# Nanobody substitutions against a Streptomyces STAS domain-containing protein

Our target was a STAS domain-containing protein from Streptomyces: MPDSVSRPTCIVEQYTSEGSWVVVVRGDLDMDTVPALREAMERAASALPVLILDVSEVSFADSTALNLLLRIHQTTTLRIAAAPAQMLRMLEVTGTDQVLNLYPSTEQACAATTR

Our starting nanobody, numbered sequentially along the chain rather than by an antibody scheme, was: QVQLQESGGGLVQAGGSLRLSCAASGNTFDLLIMGWYRQAPGKERELVASILLETRTKYADSVKGRFTISRDNAKNTVYLQMNSLKPEDTAVYYCAAGQIDLAAPSIFSRSNFAYWGQGTQVTVSS

Predicted complex (target, then binder):
């Protein structure tokens, strides 16, 4: 889709920390930004046993985003860190908060010893 | 893109048991929800049971405690274990699958099931 212009992305930063790959995202998680995010998450999942998605600055997440998170959840240890109140409500209403591994902060997600 | 093939239907006496299977093929990684619907002659197709991945489930009230849905993601297969069968359970059973659309009233809304099998007949005799 983008030619001479970068593909839309929500990714702000990526780094590793003791067996975890951390992906930090901001803004909208939707059909425009999810393709780049999916590629980064799939790369991280193939490289390290734990993938942490820091969603602290996410302003919007739709069906495309939720389906991606659930799909990645089946293939690796995915930890969702610092979900904003609006995202938490979406997860609770759909009951997917009982499926996904949610942490209050990236620090706690990195320190966790289980799923 | 996705094909669903049901199996395991048949004739069974009331009180008996039957296990349905549905194998998904094609682009199956994106199938987050799967389920079973049924349709008796002259009636509308109705939900029996649905499942998200291998975990969260929903059942029609008429089958709770008697039917169990389960899913093996590695085999792309969903199962319906039907116990204590009644003549009222006689129907064509359809496998269904899809993704979550947040615009729908729930994650298991019928509109989220984009793919459907051809159906398998279950007949429960008294």
């Amino acid at each position: 889709m983008p030619d001479s212009v970068s593909r839309p992305t929500c990714i702000v930063e990526q780094y590793t920390s003791e067996g975890s790959w951390v992906v930090v995202v901001r803004g909208d998680l939707d059909m425009d930004t999810v393709p780049a995010l999916r590629e980064a998450m799939e790369r991280a999942a193939s490289a390290l046993p734990v993938l942490i998605l820091d969603v602290s600055e996410v302003s919007f997440a739709d069906s495309t985003a939720l389906n991606l998170l659930l799909r990645i959840h089946q293939t690796t240890t995915l930890r969702i860190a610092a979900a904003p109140a609006q995202m938490l409500r979406m997860l609770e209403v759909t009951g997917t908060d009982q499926v996904l591994n949610l942490y209050p902060s990236t620090e706690q997600a990195c320190a966790a010893t289980t799923r | 893109q996705v094909q669903l093939q049901e199996s395991g239907g048949g004739l069974v006496q009331a009180g008996g048991s039957l296990r349905l299977s549905c194998a998904a093929s094609g682009n199956t990684f994106d199938l987050l929800i799967m389920g079973w619907y049924r349709q008796a002659p002259g009636k509308e197709r109705e939900l029996v049971a649905s499942i998200l991945l291998e975990t969260r489930t929903k059942y029609a009230d008429s089958v709770k405690g008697r039917f169990t849905i389960s899913r093996d993601n590695a085999k792309n297969t969903v199962y319906l274990q039907m116990n204590s069968l009644k003549p009222e359970d006689t129907a064509v059973y359809y496998c269904a699958a899809g993704q979550i659309d947040l615009a729908a009233p729930s994650i298991f809304s019928r509109s989220n099931f984009a793919y459907w099998g051809q159906g398998t007949q279950v007949t429960v005799s008294s």

Every structure here was computed, and every effect on binding was judged from those models rather than measured.

## 1. L32Q

We begin in the binder's CDR1, where swapping in L32Q gave a weaker predicted binder. The leucine had rested against N67, L70 and R71 on a target helix. With glutamine, the complex could not be modelled reliably, so we had no new contacts to read. A polar amide was perhaps a poor partner for the hydrocarbon side chain of L70.

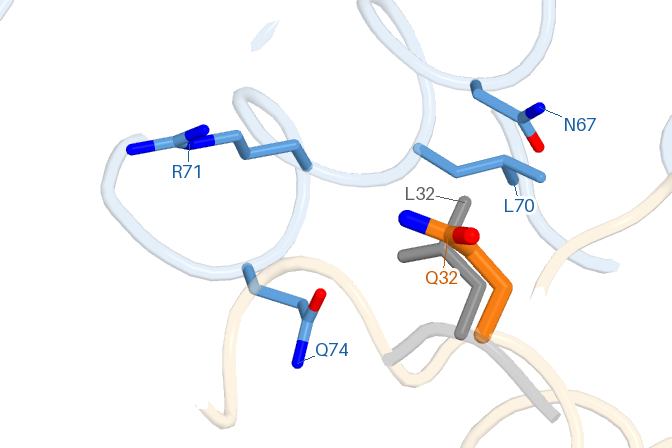
L32Q near target N67, L70, R71 and Q74, with the old side chain in gray, the new one in orange and the target's residues in blue. Here and below, any dashes link polar atoms that lie close in one sampled model; the description keeps to bonds found in a majority of the models.

## 2. I100P

The predicted effect of I100P on affinity was detrimental. In CDR3, the isoleucine had packed against target L66 while its backbone hydrogen-bonded to N67. The mutant had no dependable docked position. Proline lacks a backbone NH and restricts a loop's shape, and either could have disturbed that arrangement.

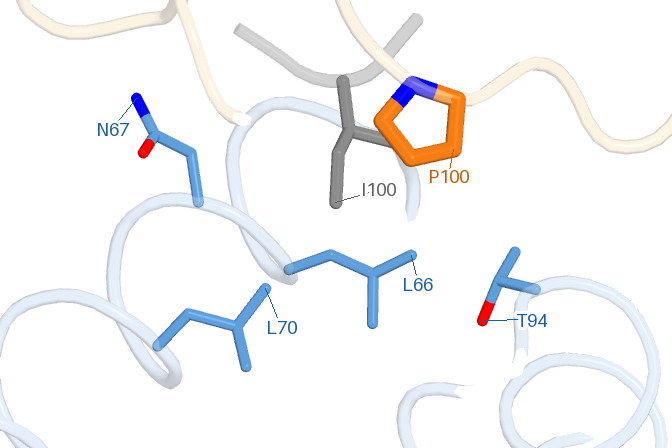
I100P beside target L66, N67, L70 and T94.

## 3. I107H

For I107H, further along CDR3, the binding outlook was likely negative. The isoleucine had leaned on target T94, and with histidine the model left the binder's placement uncertain. A flat imidazole ring may have fitted poorly where a compact, branched side chain had been.

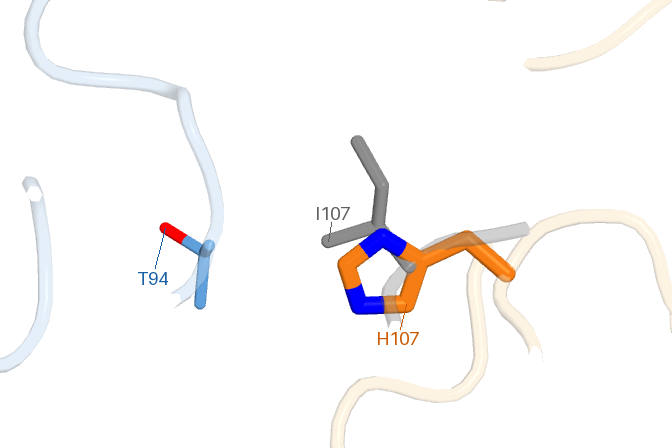
I107H beside target T94.

## 4. L53E

Turning to CDR2, there was reason to expect that L53E made binding weaker. The leucine had lain against target L70 and Q74, and the mutant yielded no trustworthy complex. One plausible cost was bringing a carboxylate, which is hard to strip of water, up against uncharged residues.

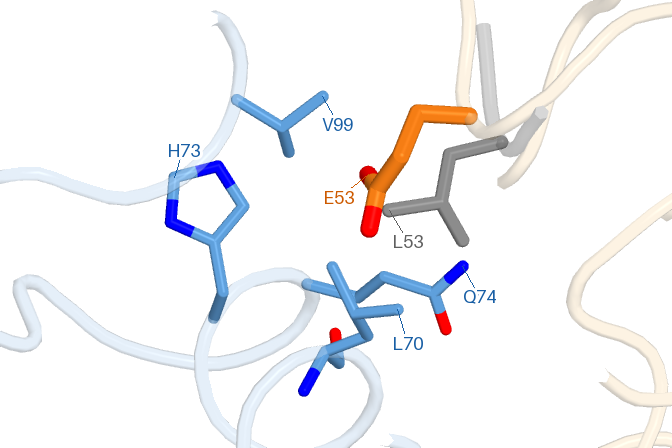
L53E near target L70, H73, Q74 and V99.

## 5. L53Y

The L53Y mutant, too, was predicted to bind more weakly than the current lead, still our starting design. Again the model could not settle on a placement. Tyrosine carries no charge, so we might suspect size instead: the space leucine occupied by target L70 and Q74 may not have taken a rigid ring.

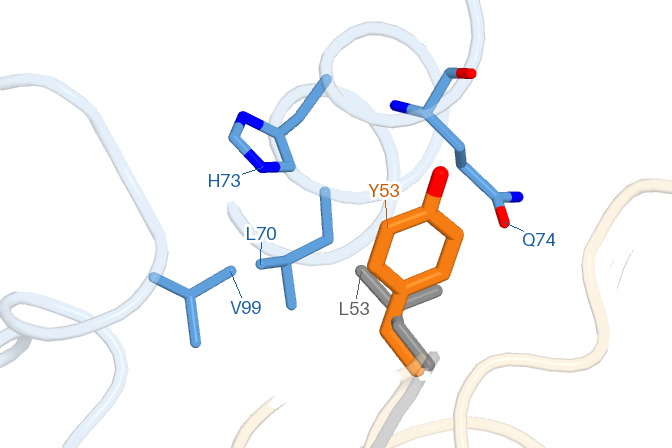
L53Y, laid onto the earlier design's pose, near target L70, H73, Q74 and V99.

## 6. L102R

Swapping in L102R left us with a weaker binder in the prediction. This CDR3 leucine had nestled among target D62, S63, L66 and M90, with a backbone hydrogen bond to S63. You might imagine arginine pairing with D62, but no reliable complex emerged. A long, charged side chain was probably ill suited to the greasy surface of L66 and M90.

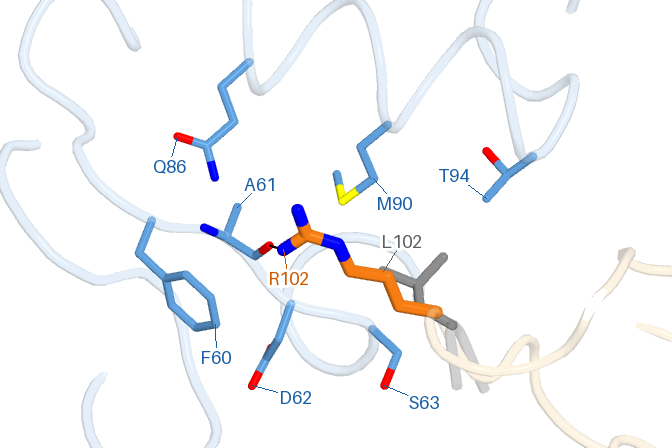
L102R among target residues including D62, S63, M90 and T94.

## 7. L32M

Back in CDR1, the computed effect of L32M on affinity was unfavorable. Leucine's packing against target N67, L70 and R71 gave way to an uncertain model, as it had with glutamine. Methionine is hydrophobic, so polarity could not explain both results. Both replacements are unbranched and flexible, which suggested that leucine's shape mattered.

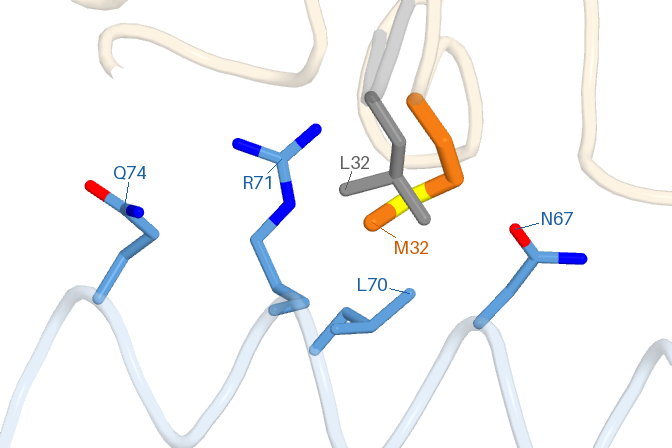
L32M near target N67, L70, R71 and Q74.

## 8. F29E

For F29E, also in CDR1, the predicted binding outlook was strongly positive. Phenylalanine had packed against target R71 and T75, whereas glutamate kept only R71. Elsewhere, binder Q99 came to rest on target N67, and binder L102 lost touch with target L66.

A negative charge beside an arginine could well have helped. But the model showed no salt bridge from E29, and the contacts alone did not explain so large a gain. This mutant became the current lead.

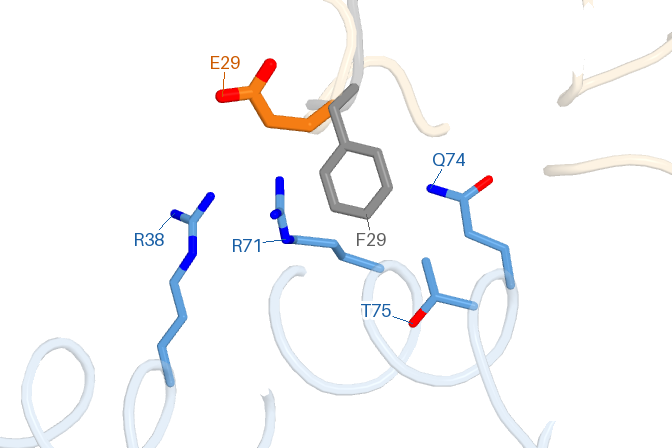
F29E near target R38, R71, Q74 and T75.

## 9. R56L

With F29E in place, there was reason to expect that R56L strengthened binding. The CDR2 arginine had hydrogen-bonded to the backbone of target T94 and packed against G95 in a loop. Leucine gave up that bond and only grazed T94, G95, Q98 and V99.

So the prediction improved despite a lost hydrogen bond. Perhaps holding a flexible, charged side chain against this uncharged patch had cost more than the bond repaid. We carried R56L forward alongside F29E.

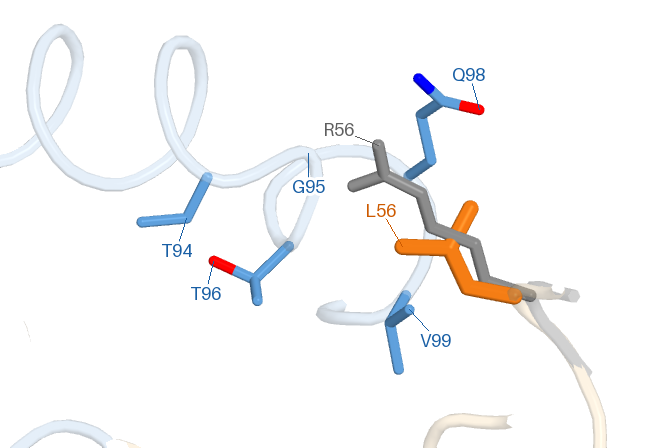
R56L near target T94, G95, T96, Q98 and V99.

## 10. L32F

The L32F mutant was expected to show weaker binding than the current lead. Phenylalanine met the same target residues as leucine: N67, L70 and R71. Binder L52 even gained contact with target V99, and binder I100 with target L70. Those contacts did not explain the loss, although all three replacements at position 32 were consistent with a preference for leucine's size and branching.

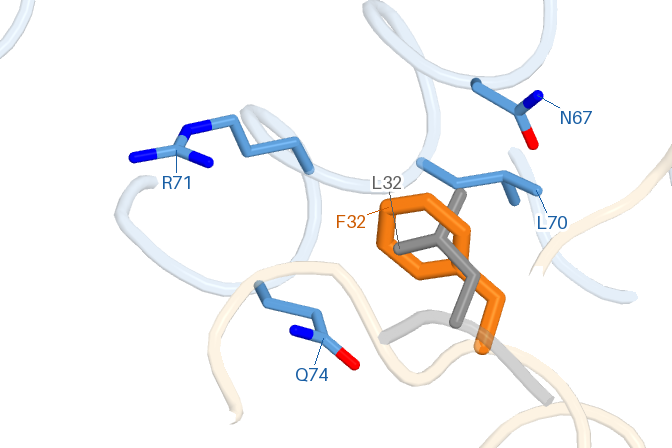
L32F near target N67, L70, R71 and Q74.

## 11. L53N

With L53N swapped in, the binder was predicted to bind about as well as the current lead. In that lead, L53 packed against target Q74. Asparagine instead hydrogen-bonded to target H73 and touched V99, as binder L52 and L56 now did too. Meanwhile, the binder's framework N73 lost its hydrogen bond to target Q74.

The gains and losses seemed to cancel. Unlike glutamate and tyrosine in the starting design, a small, neutral polar residue was tolerated here. We kept leucine.

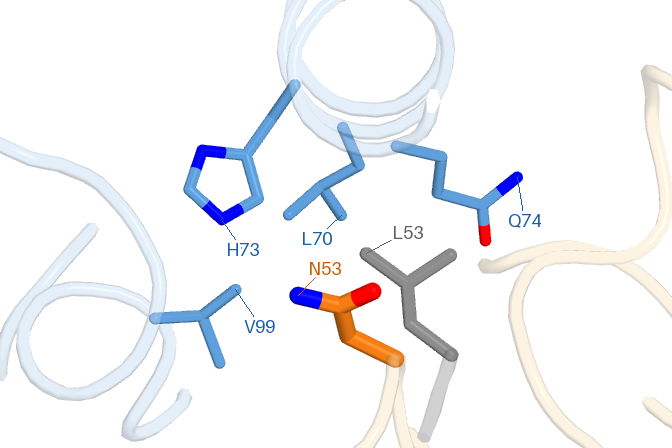
L53N near target L70, H73, Q74 and V99.

## 12. D30Y

From D30Y, essentially no effect on affinity was expected. The CDR1 aspartate had formed a salt bridge with target R71, and tyrosine replaced it with packing against N67 and R71. An aromatic ring can lie favorably along an arginine, which may have made up for the lost charge pair. The current lead retained D30.

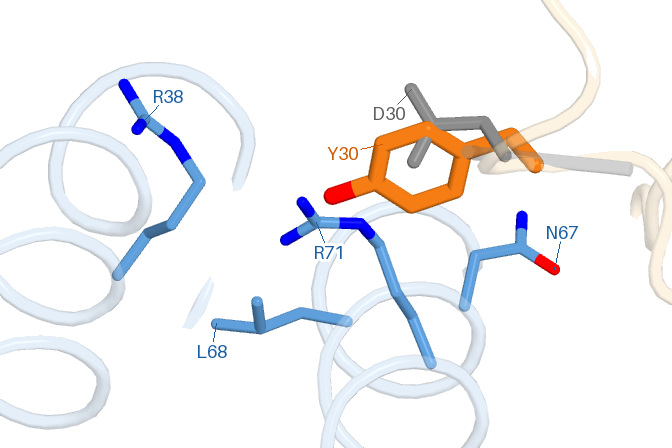
D30Y near target R38, N67, L68 and R71.

## 13. L56V

The binding outlook for L56V was likely negative. Leucine had brushed target T94, G95, Q98 and V99, while the shorter valine packed only against Q98. Set that beside arginine: removing the charge was apparently not the whole story, and leucine's reach across the patch may also have counted.

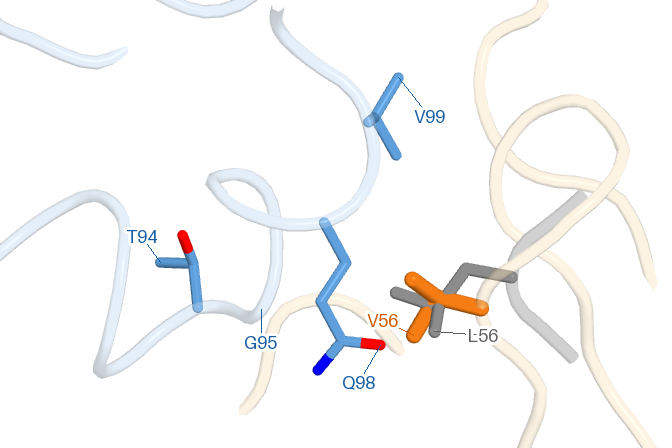
L56V near target T94, G95, Q98 and V99.

## 14. L102F

There was reason to expect weaker binding from L102F. In the current lead, the leucine packed against target D62, S63 and M90. Phenylalanine kept S63, backbone hydrogen bond included, but traded D62 and M90 for L66, T94 and T96. Binder Q99 also lost target N67, and binder I100 lost target L66.

The ring appeared to settle differently, at the expense of its CDR3 neighbors. Like arginine, it may have been too large for this site.

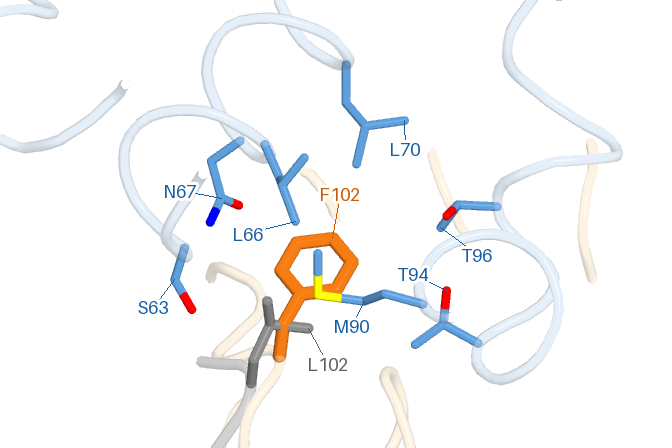
L102F among target S63, L66, N67, M90, T94 and T96.

## 15. L52F

The L52F mutant was predicted to bind far more weakly than the current lead. This CDR2 leucine had packed against target L70. Phenylalanine kept that contact and added V99, but binder N73 lost its hydrogen bond to target Q74.

Extra bulk may have shifted the binder against the helix. The same bond had vanished with L53N at no net cost, however, so its loss alone was unlikely to explain such a large drop.

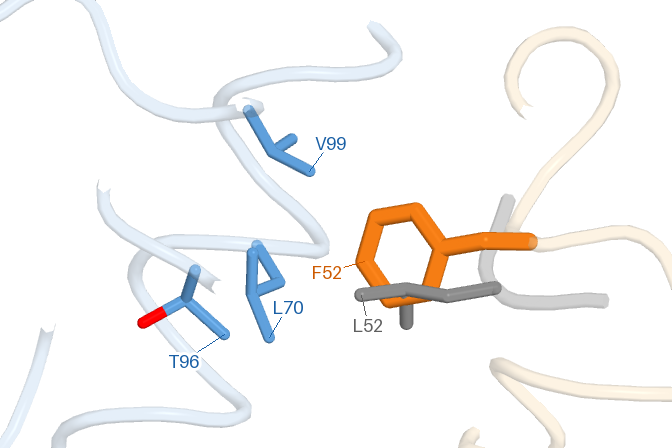
L52F near target L70, T96 and V99.

## 16. D101A

Swapping in D101A gave a weaker binder in the model. In CDR3, aspartate and alanine alike made only glancing contact with target S63, so the contacts offered no explanation. The aspartate may have helped through loop shape or overall charge.

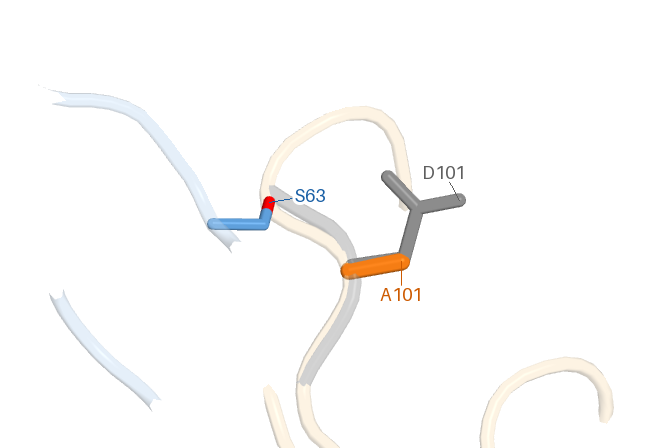
D101A beside target S63.

## 17. I107T

The predicted effect of I107T on affinity was beneficial. Where isoleucine had simply packed against target T94, threonine hydrogen-bonded to its backbone. In CDR2, binder L52 gained contact with target V99, and binder L53 with target H73.

Threonine keeps isoleucine's branching close to the backbone and adds a hydroxyl. Since histidine had fared worse in the starting design, the benefit probably came from a polar group on a suitably compact side chain. This mutant became the current lead.

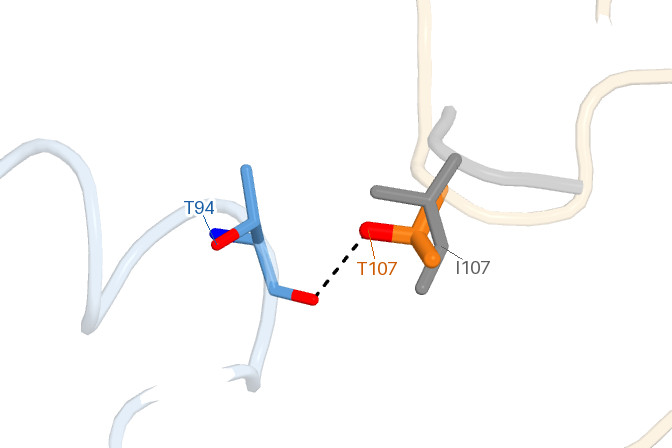
I107T beside target T94.

## What the predictions favored

The best design overall was F29E/R56L/I107T. It had a confidently modelled interface and was predicted to bind far better than the starting nanobody.

Its sequence was: QVQLQESGGGLVQAGGSLRLSCAASGNTEDLLIMGWYRQAPGKERELVASILLETLTKYADSVKGRFTISRDNAKNTVYLQMNSLKPEDTAVYYCAAGQIDLAAPSTFSRSNFAYWGQGTQVTVSS

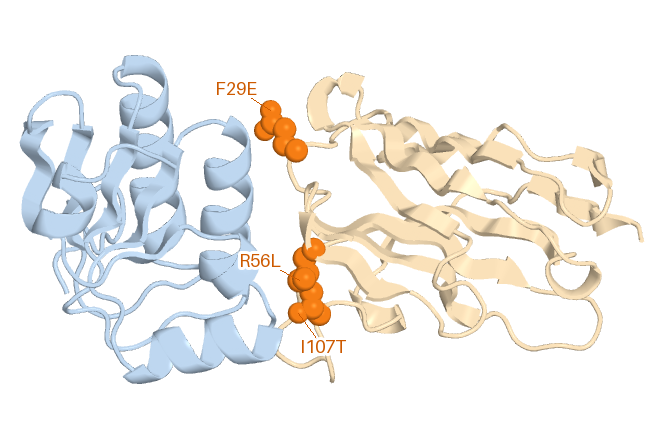
The whole final complex, with the target in pale blue, the binder in pale orange and the side chains changed by F29E/R56L/I107T as orange spheres.

So what did this target want? Along its helix from S63 to Q74, the predictions favored compact, branched hydrophobic side chains. Binder L32 lay against N67, L70 and R71, binder I100 against L66, and binder L102 reached from D62 and S63 to M90. The backbones of I100 and L102 hydrogen-bonded to target N67 and S63. Binder Q99 and N73 also met this helix, though neither was varied.

Beside target R71, the models preferred glutamate to phenylalanine at binder position 29, and accepted aspartate or tyrosine at 30. Around target T94 to V99, they favored leucine at binder positions 52 and 56, and a small hydrogen-bonding threonine at 107. Position 53, by target H73 and Q74, took leucine or asparagine, and aspartate was preferred to alanine at 101.

The predictions argued against the aromatic rings tried at binder positions 32, 52, 53, 102 and 107, above all at 52. They also disfavored glutamate at 53, arginine at 56 or 102, valine at 56, unbranched side chains at 32 and proline at 100. Across the interface, they favored a side chain that fitted its site over one that merely touched more of the target.